Designing a minibinder for a DUF3227 domain protein

How can a small protein grip a helical surface where greasy side chains lie among serines, threonines and exposed backbone? It must cover the nonpolar parts without stripping polar groups of hydrogen-bond partners. That is the problem posed by this site on a DUF3227 domain-containing protein from Nitrososphaerota.

Target sequence: MLDGGEAWGRGDLREALRAILETILGRSCFTALNFHLRKALGEDPITAFLRRPRDFYQALSAFFGESGAAVTFKIICGRLILLSGSEELTPDDVYNLLMRDENAARRVIIEMLEKLVGEKVR

Starting binder, 68 residues: MTIEEKIQKLAKKLKISLAEAIIARLSAIDPNNKELKKLVKEIAKKVPAKEFEELYELIKEQVKEEQQ

Backbone model:
């Protein structure tokens, strides 16, 4: 069974998520956004995304407003879905799951990241 | 001057926030996203149209170069 506590301690998962965010935002915007999110969350935002994704979303919402946060989060999810080959999911599925059941959303996000890094490791 | 430096300089001149710049970039990445088009339209109302168009074209160029 997946232990969520160990997933955010995995550097390979954090690096994969960071790469996704850097690609979406570009290095400059990512660095600046990461600074603001770190201040709001009290920890590394990549770690927070994996550990407490609803709190991460709330920090996005404080920064962008609700509409901007929702669309940004869904773009992140869409990239993760594509790269992990999780064709059964949509960005809306992950967003709605996050709103309904944070633990389930965290597990789905971590599973997608594991698929992505597993495809690079043979 | 790099594309990144041109973007930062123009965004500063137009007083576009980091959040607004990111929304514009996201719209360039996902151009058929209706919610992003709506958000970008609101940003564009606040600034001179021609200078905003210049900024957006620079952002699209940057994204295109990154995808090589």
């Amino acid at each position: 069974m997946l232990d969520g506590g160990e997933a955010w301690g995995r550097g390979d998962l954090r690096e994969a998520l960071r790469a996704i965010l850097e690609t979406i935002l570009g290095r400059s915007c990512f660095t600046a956004l990461n600074f603001h999110l770190r201040k709001a969350l009290g920890e590394d935002p990549i770690t927070a995304f994996l550990r407490r994704p609803r709190d991460f979303y709330q920090a996005l919402s404080a920064f962008f407003g609700e509409s901007g946060a929702a669309v940004t989060f869904k773009i992140i999810c869409g990239r993760l879905i594509l790269l992990s080959g999780s064709e059964e999911l949509t960005p809306d599925d992950v967003y709605n799951l996050l709103m309904r059941d944070e633990n389930a959303a965290r597990r789905v996000i971590i599973e997608m990241l594991e698929k992505l890094v597993g495809e690079k490791v043979r | 001057m790099t594309i990144e430096e041109k973007i930062q300089k123009l965004a500063k001149k137009l007083k576009i926030s980091l959040a607004e710049a990111i929304i514009a970039r996201l719209s360039a990445i996902d151009p058929n996203n209706k919610e992003l088009k709506k958000l970008v339209k609101e940003i564009a109302k606040k600034v001179p149209a021609k200078e905003f168009e210049e900024l957006y074209e620079l952002i699209k160029e940057q994204v295109k170069e990154e995808q090589q």

All structures here are computer models, and every effect on binding is predicted from them, not measured.

At the start, the binder's second helix makes most of the contact, lying against target residues that include I24, L25, C29, F63, F64 and I75. Its first helix reaches target S28, and its third meets target S67 and V71. Each candidate is made from the running best, initially the starting binder, and compared with it. Edits carry forward only where stated.

1. What do E4→M and R25→M do? Binder E4 hydrogen-bonds to target S28, and binder R25 to the backbone of target T23, I24 and L25. Result: Predicted affinity falls sharply. M4 rests against target S28 and M25 against target C29. Neither keeps the hydrogen bonds, a likely cost that cannot be divided between the edits.

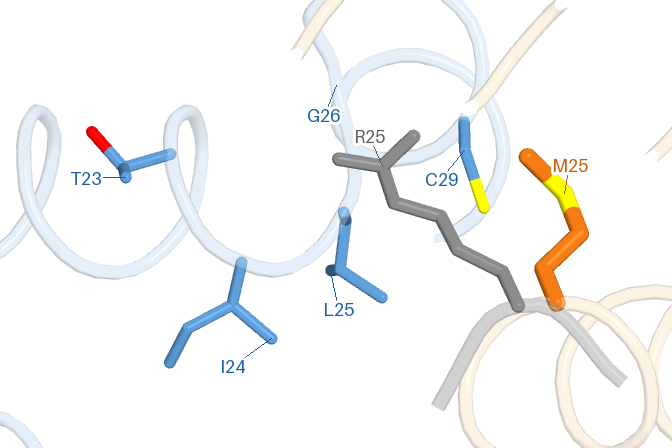
R25→M beside target T23, I24, L25 and C29, with the old side chain gray, the new one orange and target residues blue. These views use one predicted model apiece and draw its polar contacts as dashes; some don't hold up in repeat predictions, and the text doesn't count them.

2. What if E4→M is paired with L39→I? Binder E4 bonds to target S28, while L39, in the third helix, leans on target S67. Result: The modelled interaction gets much weaker. Both new residues touch the same partners, but the hydrogen bond is gone. That loss, or isoleucine's different branching, may be responsible.

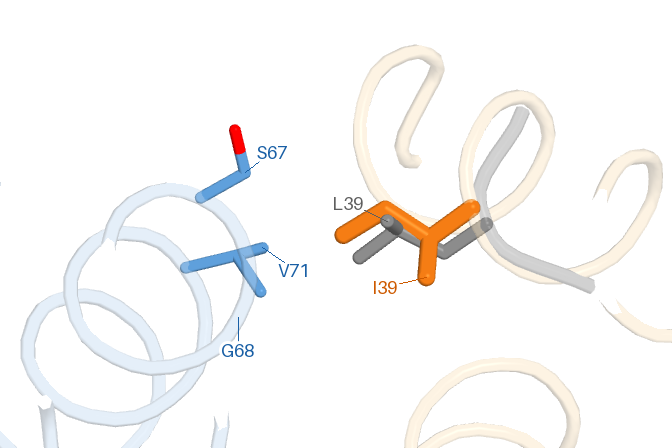
L39→I near target S67, G68 and V71.

3. How does the binder respond to I22→R and E66→F? Its I22 sits against target C29 and F64, and E66, in the fourth helix, grazes target G26. Result: Predicted affinity falls steeply. No reliable bound arrangement emerges. Forcing a charged arginine into a nonpolar patch is a plausible cause.

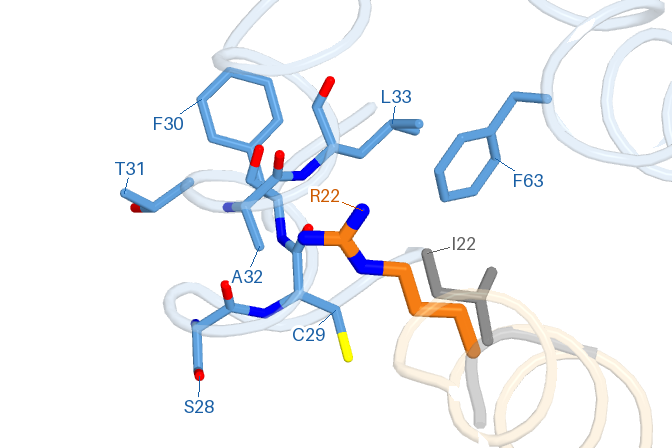
I22→R laid onto the earlier design's pose, near target C29, A32, L33 and F63.

4. What follows from R25→Q and L39→F? Binder R25 bonds to the target backbone, and L39 touches target S67. Result: A much weaker modelled interaction. The binder's placement is uncertain. Glutamine can donate hydrogen bonds but may lack arginine's reach, and phenylalanine may crowd its neighbours.

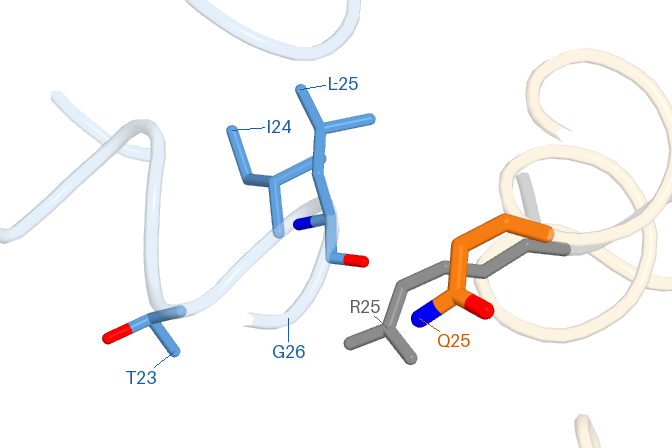
R25→Q beside target T23, I24, L25 and G26.

5. What about I23→L with L39→A? Binder I23 contacts target F64, and L39 contacts target S67. Result: Predicted affinity falls a long way. L23 still meets target F64, whereas A39 has no lasting contact. The shortened side chain may leave a gap, although the altered shape at binder position 23 could also matter.

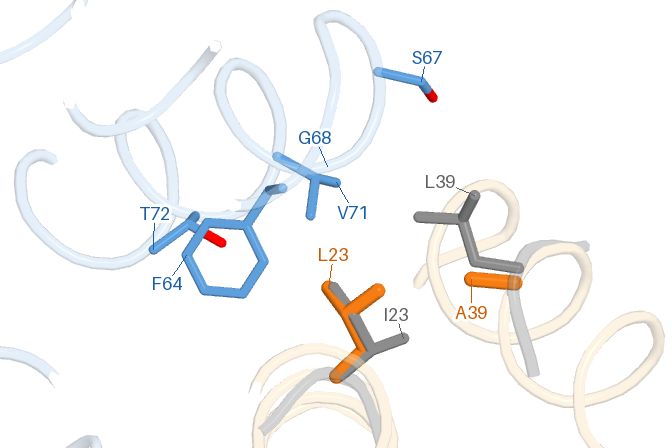
I23→L and L39→A with target F64, S67, G68 and V71.

6. How do L18→F and I23→V fare? In the second helix, L18 lies against target A32 and F63, and I23 against target F64. Result: The modelled interaction becomes far weaker. F18 keeps its partners and adds target C29 and L33, while V23 retains target F64. These contacts do not explain the loss.

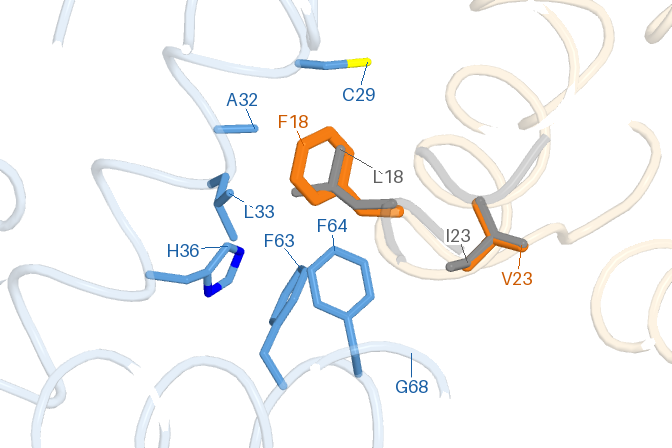
L18→F and I23→V among target C29, A32, L33, F63 and F64.

7. What happens with A19→I and N33→H? Binder A19 nestles against target F63 and F64, and loop residue N33 brushes target V71. Result: There is a large fall in predicted affinity. The complex cannot be modelled with confidence. Branched isoleucine may fit poorly where alanine approaches the aromatic rings.

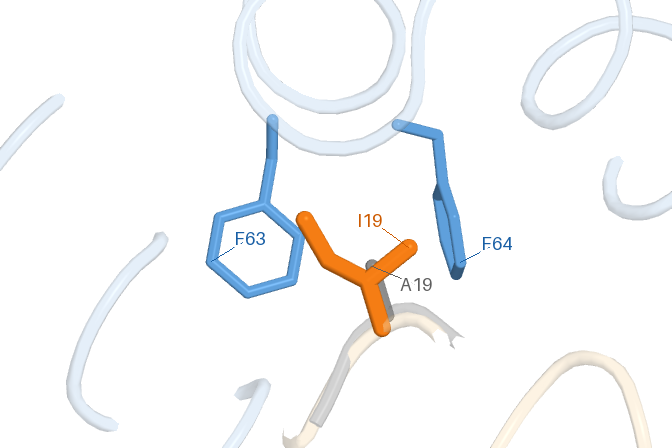
A19→I facing target F63 and F64.

8. What is the effect of R25→H and L39→M? The arginine bonds to the backbone of target T23 through L25, and the leucine meets target S67. Result: The modelled interaction weakens greatly. M39 touches target S67 and G68, but H25 only skims target L25 and C29. Histidine is probably too short to supply the backbone bonds.

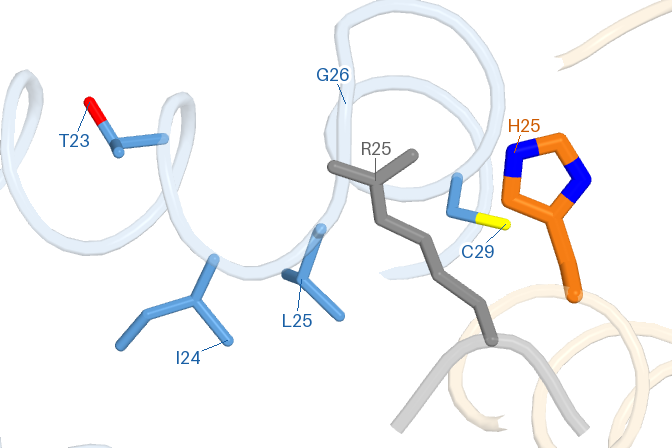
R25→H near target T23, I24, L25 and C29.

9. What do E66→D and Q67→F do in the fourth helix? Binder E66 grazes target G26, and Q67 has no consistent partner. Result: Predicted affinity rises, and this candidate becomes the running best. F67 lies against target T23, I24 and R79, while D66 makes only glancing contact. Elsewhere, binder E4 now bonds to the backbone of target S28, and binder E35 trades contact with target V71 for a hydrogen bond to target S67. The ring's added coverage probably helps, though neither edit is tested alone.

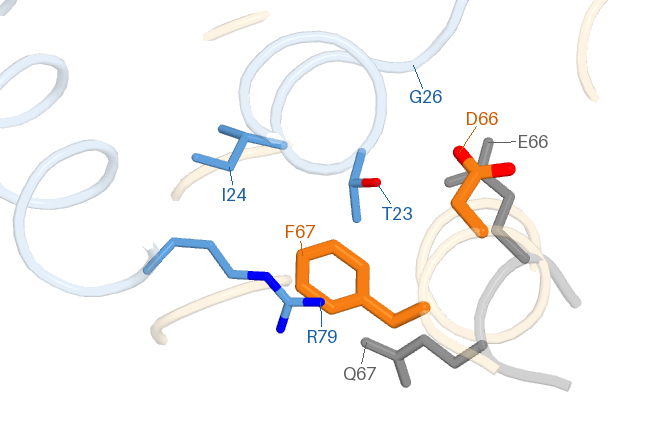
Q67→F and E66→D with target T23, I24, G26 and R79.

10. How do I23→G and L26→Q affect the second helix's contacts? I23 touches target F64, and L26 touches target T72 and I75. Result: Predicted affinity falls heavily. Q26 hydrogen-bonds to target T72 and still meets I75, but G23 loses contact. Binder F67 also leaves target I24, and binder E35 loses its bond. The new hydrogen bond apparently cannot repay the lost packing, and glycine may loosen the helix.

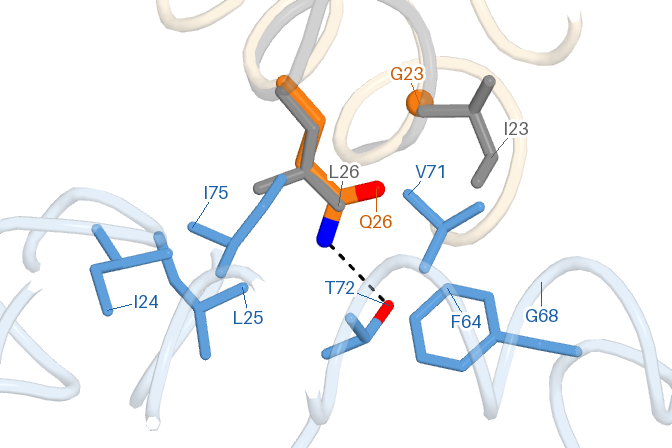
L26→Q and I23→G near target F64, G68, T72 and I75.

11. What comes of A21→L and L36→A? Binder A21 has no regular target contact, and L36 rests on target V71. Result: The modelled interaction gets stronger, so both edits join the running best. L21 reaches target C29, A36 scarcely meets target V71, and binder I23 gains target G68, although binder E4 and E35 lose their hydrogen bonds. Added nonpolar contact, room to settle differently, or both may explain the gain.

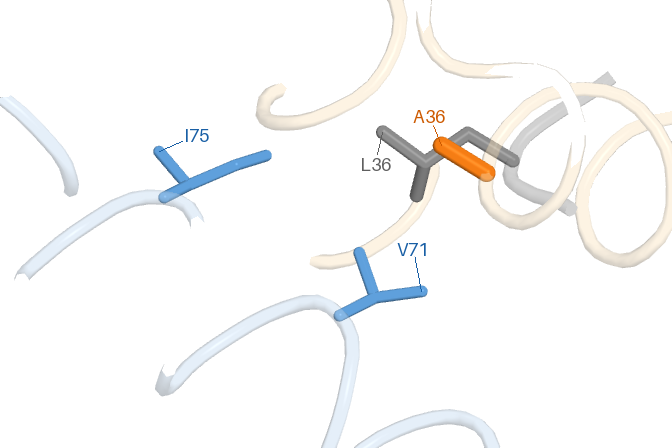
L36→A beside target V71 and I75.

12. What happens with L26→Y and I29→Y? Binder L26 now contacts target V71, T72 and I75, and I29 contacts target I24. Result: Predicted affinity falls sharply. Both tyrosines reach further across the target, Y26 hydrogen-bonds to target T72, and binder E35 forms a salt bridge with target K74. However, binder L21, I22 and I23 lose target C29, L33 and G68, respectively. The rings may lever the second helix out of place.

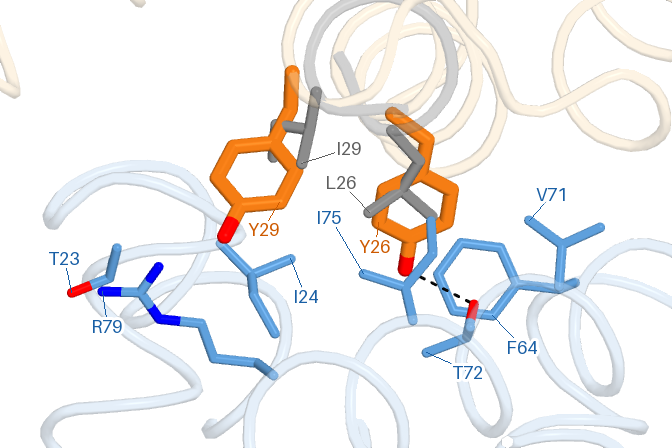
L26→Y and I29→Y among target T23, I24, V71, T72 and I75.

13. What do N32→D and K37→E change? Neither binder residue, one in a loop and one in the third helix, holds a target contact. Result: Predicted affinity stays about level, and the running best is kept. The new acidic side chains also stay clear of the target, which probably explains the tolerance.

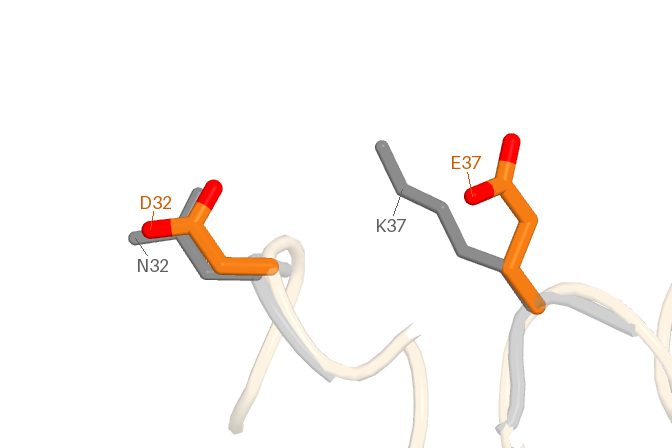
N32→D and K37→E, with no target residue close enough to draw.

14. How do A36→K and D66→R fare? Binder A36 lightly touches target V71, and D66 skims target T23 and G26. Result: The modelled interaction is far weaker. With no dependable bound structure, the cause is unclear. Long, positively charged side chains may be hard to accommodate at these margins.

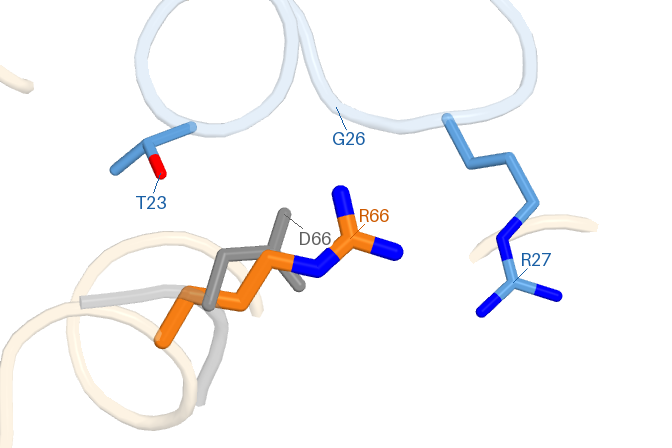
D66→R laid onto the earlier design's pose, near target T23, G26 and R27.

15. What about R25→Y with L26→M? Binder R25 bonds to the target backbone, and L26 covers target V71, T72 and I75. Result: Predicted affinity falls steeply. The binder finds no convincing placement. Tyrosine's lone hydroxyl probably cannot replace arginine's spread of donors, though methionine may contribute to the loss.

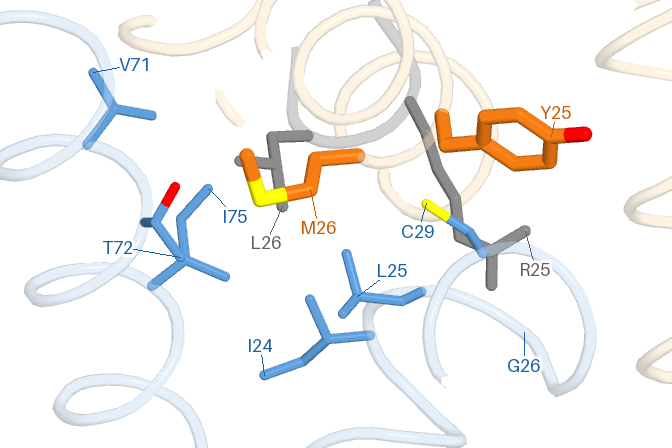
L26→M and R25→Y with target I24, L25, V71, T72 and I75.

16. What follows from A19→M and F67→E? Binder A19 meets target F63 and F64, and F67 meets target T23, I24 and R79. Result: The modelled interaction gets weaker. M19 keeps both aromatic partners, but E67 disengages. Binder L18 and L21 also lose target C29, and binder I23 loses target G68. Both the missing ring and displacement by methionine are plausible causes.

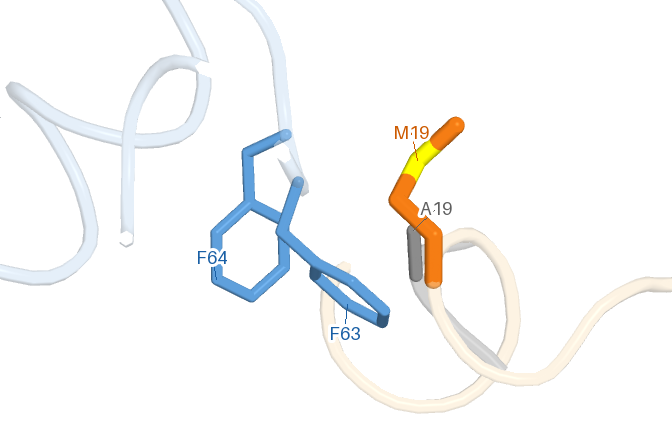
A19→M facing target F63 and F64.

17. How does the binder respond to I22→F and R25→S? Its I22 sits among target L25, C29, L33 and F64, and its R25 bonds to the nearby target backbone. Result: A large fall in predicted affinity. The new contacts cannot be reliably assigned. Phenylalanine may overfill the space, and serine is probably too short to reach the backbone.

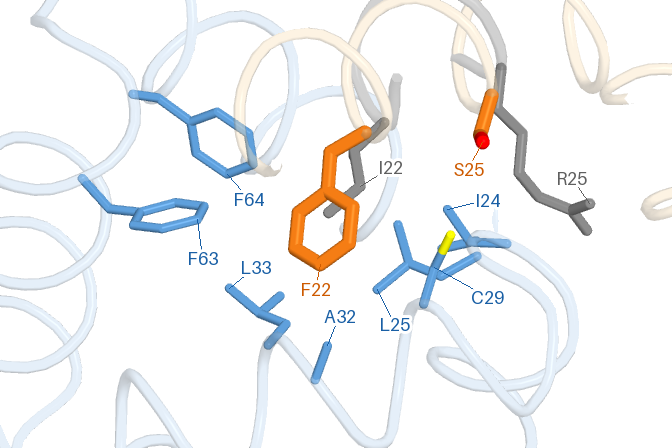
I22→F and R25→S near target I24, L25, C29, L33 and F64.

18. What is the effect of I22→V and A36→V? Binder I22 contacts target L25, C29, L33 and F64, while A36 just brushes target V71. Result: Predicted affinity falls. V36 settles against target V71, but V22 no longer reaches target L33, and binder I23 loses target F64 and G68. Less bulk at the centre or more at the edge may loosen the fit.

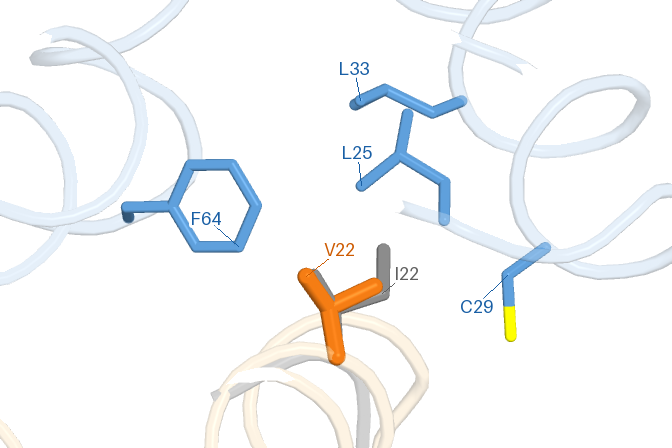
I22→V among target L25, C29, L33 and F64.

19. What do R25→I and F67→H do? Binder R25 bonds to the backbone of target T23 through L25, and F67 covers target T23, I24 and R79. Result: The modelled interaction gets much weaker. No trustworthy arrangement is found. Isoleucine's side chain cannot hydrogen-bond and histidine is more polar than phenylalanine, so either edit may be costly.

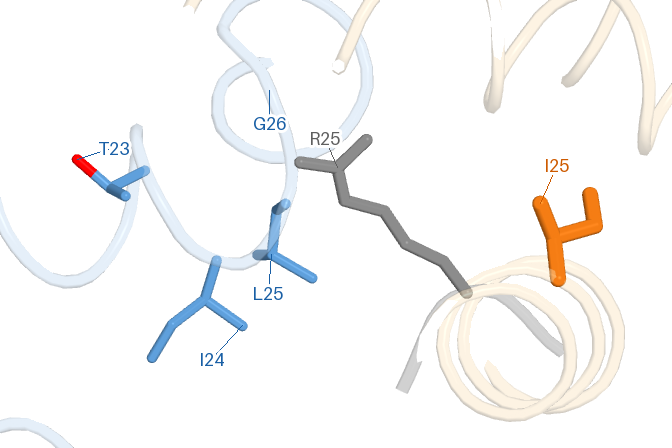
R25→I beside target T23, I24, L25 and G26.

The overall best is candidate 11, which carries A21→L, L36→A, E66→D and Q67→F. Its predicted affinity is far above that of the starting binder, and its interface is modelled with confidence.

Final sequence: MTIEEKIQKLAKKLKISLAELIIARLSAIDPNNKEAKKLVKEIAKKVPAKEFEELYELIKEQVKEDFQ

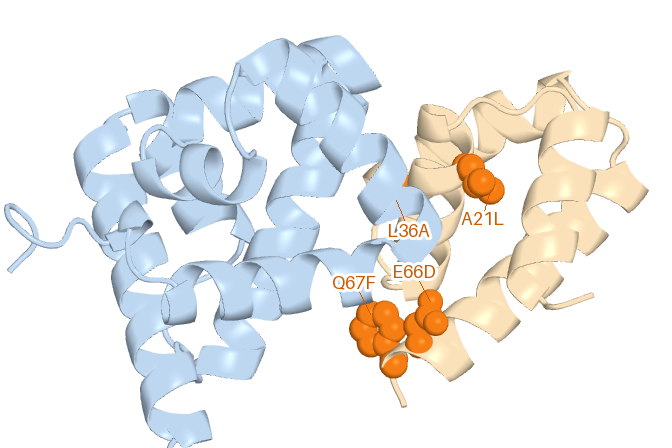
The whole final complex, with the target pale blue, the binder pale orange and side chains that differ from the start as orange spheres.

The predictions favor a closely fitted nonpolar face on the binder's second helix. L18 and the small A19 meet target F63, L21 meets target C29, and I22 sits among target L25, C29, L33 and F64. Further along, I23 covers target F64 and G68, L26 covers target V71, T72 and I75, and I29 touches target I24. Within this face, arginine at binder position 25 supplies hydrogen bonds to the target backbone. Every candidate replacing it has much lower predicted affinity, although each also carries another edit.

Around that core, the predictions favor leucine at binder position 39 against target S67, phenylalanine at 67 against target T23, I24 and R79, and alanine at 36 together with leucine at 21. Because the edits come in pairs, these preferences are inferences. On the same evidence, avoid putting charge, glycine or large rings in place of the second helix's nonpolar residues, trimming binder I22 or I23, or adding long positive side chains at binder positions 36 and 66. In these models, an extra contact seems most useful when it leaves the central packing and the arginine's backbone bonds intact.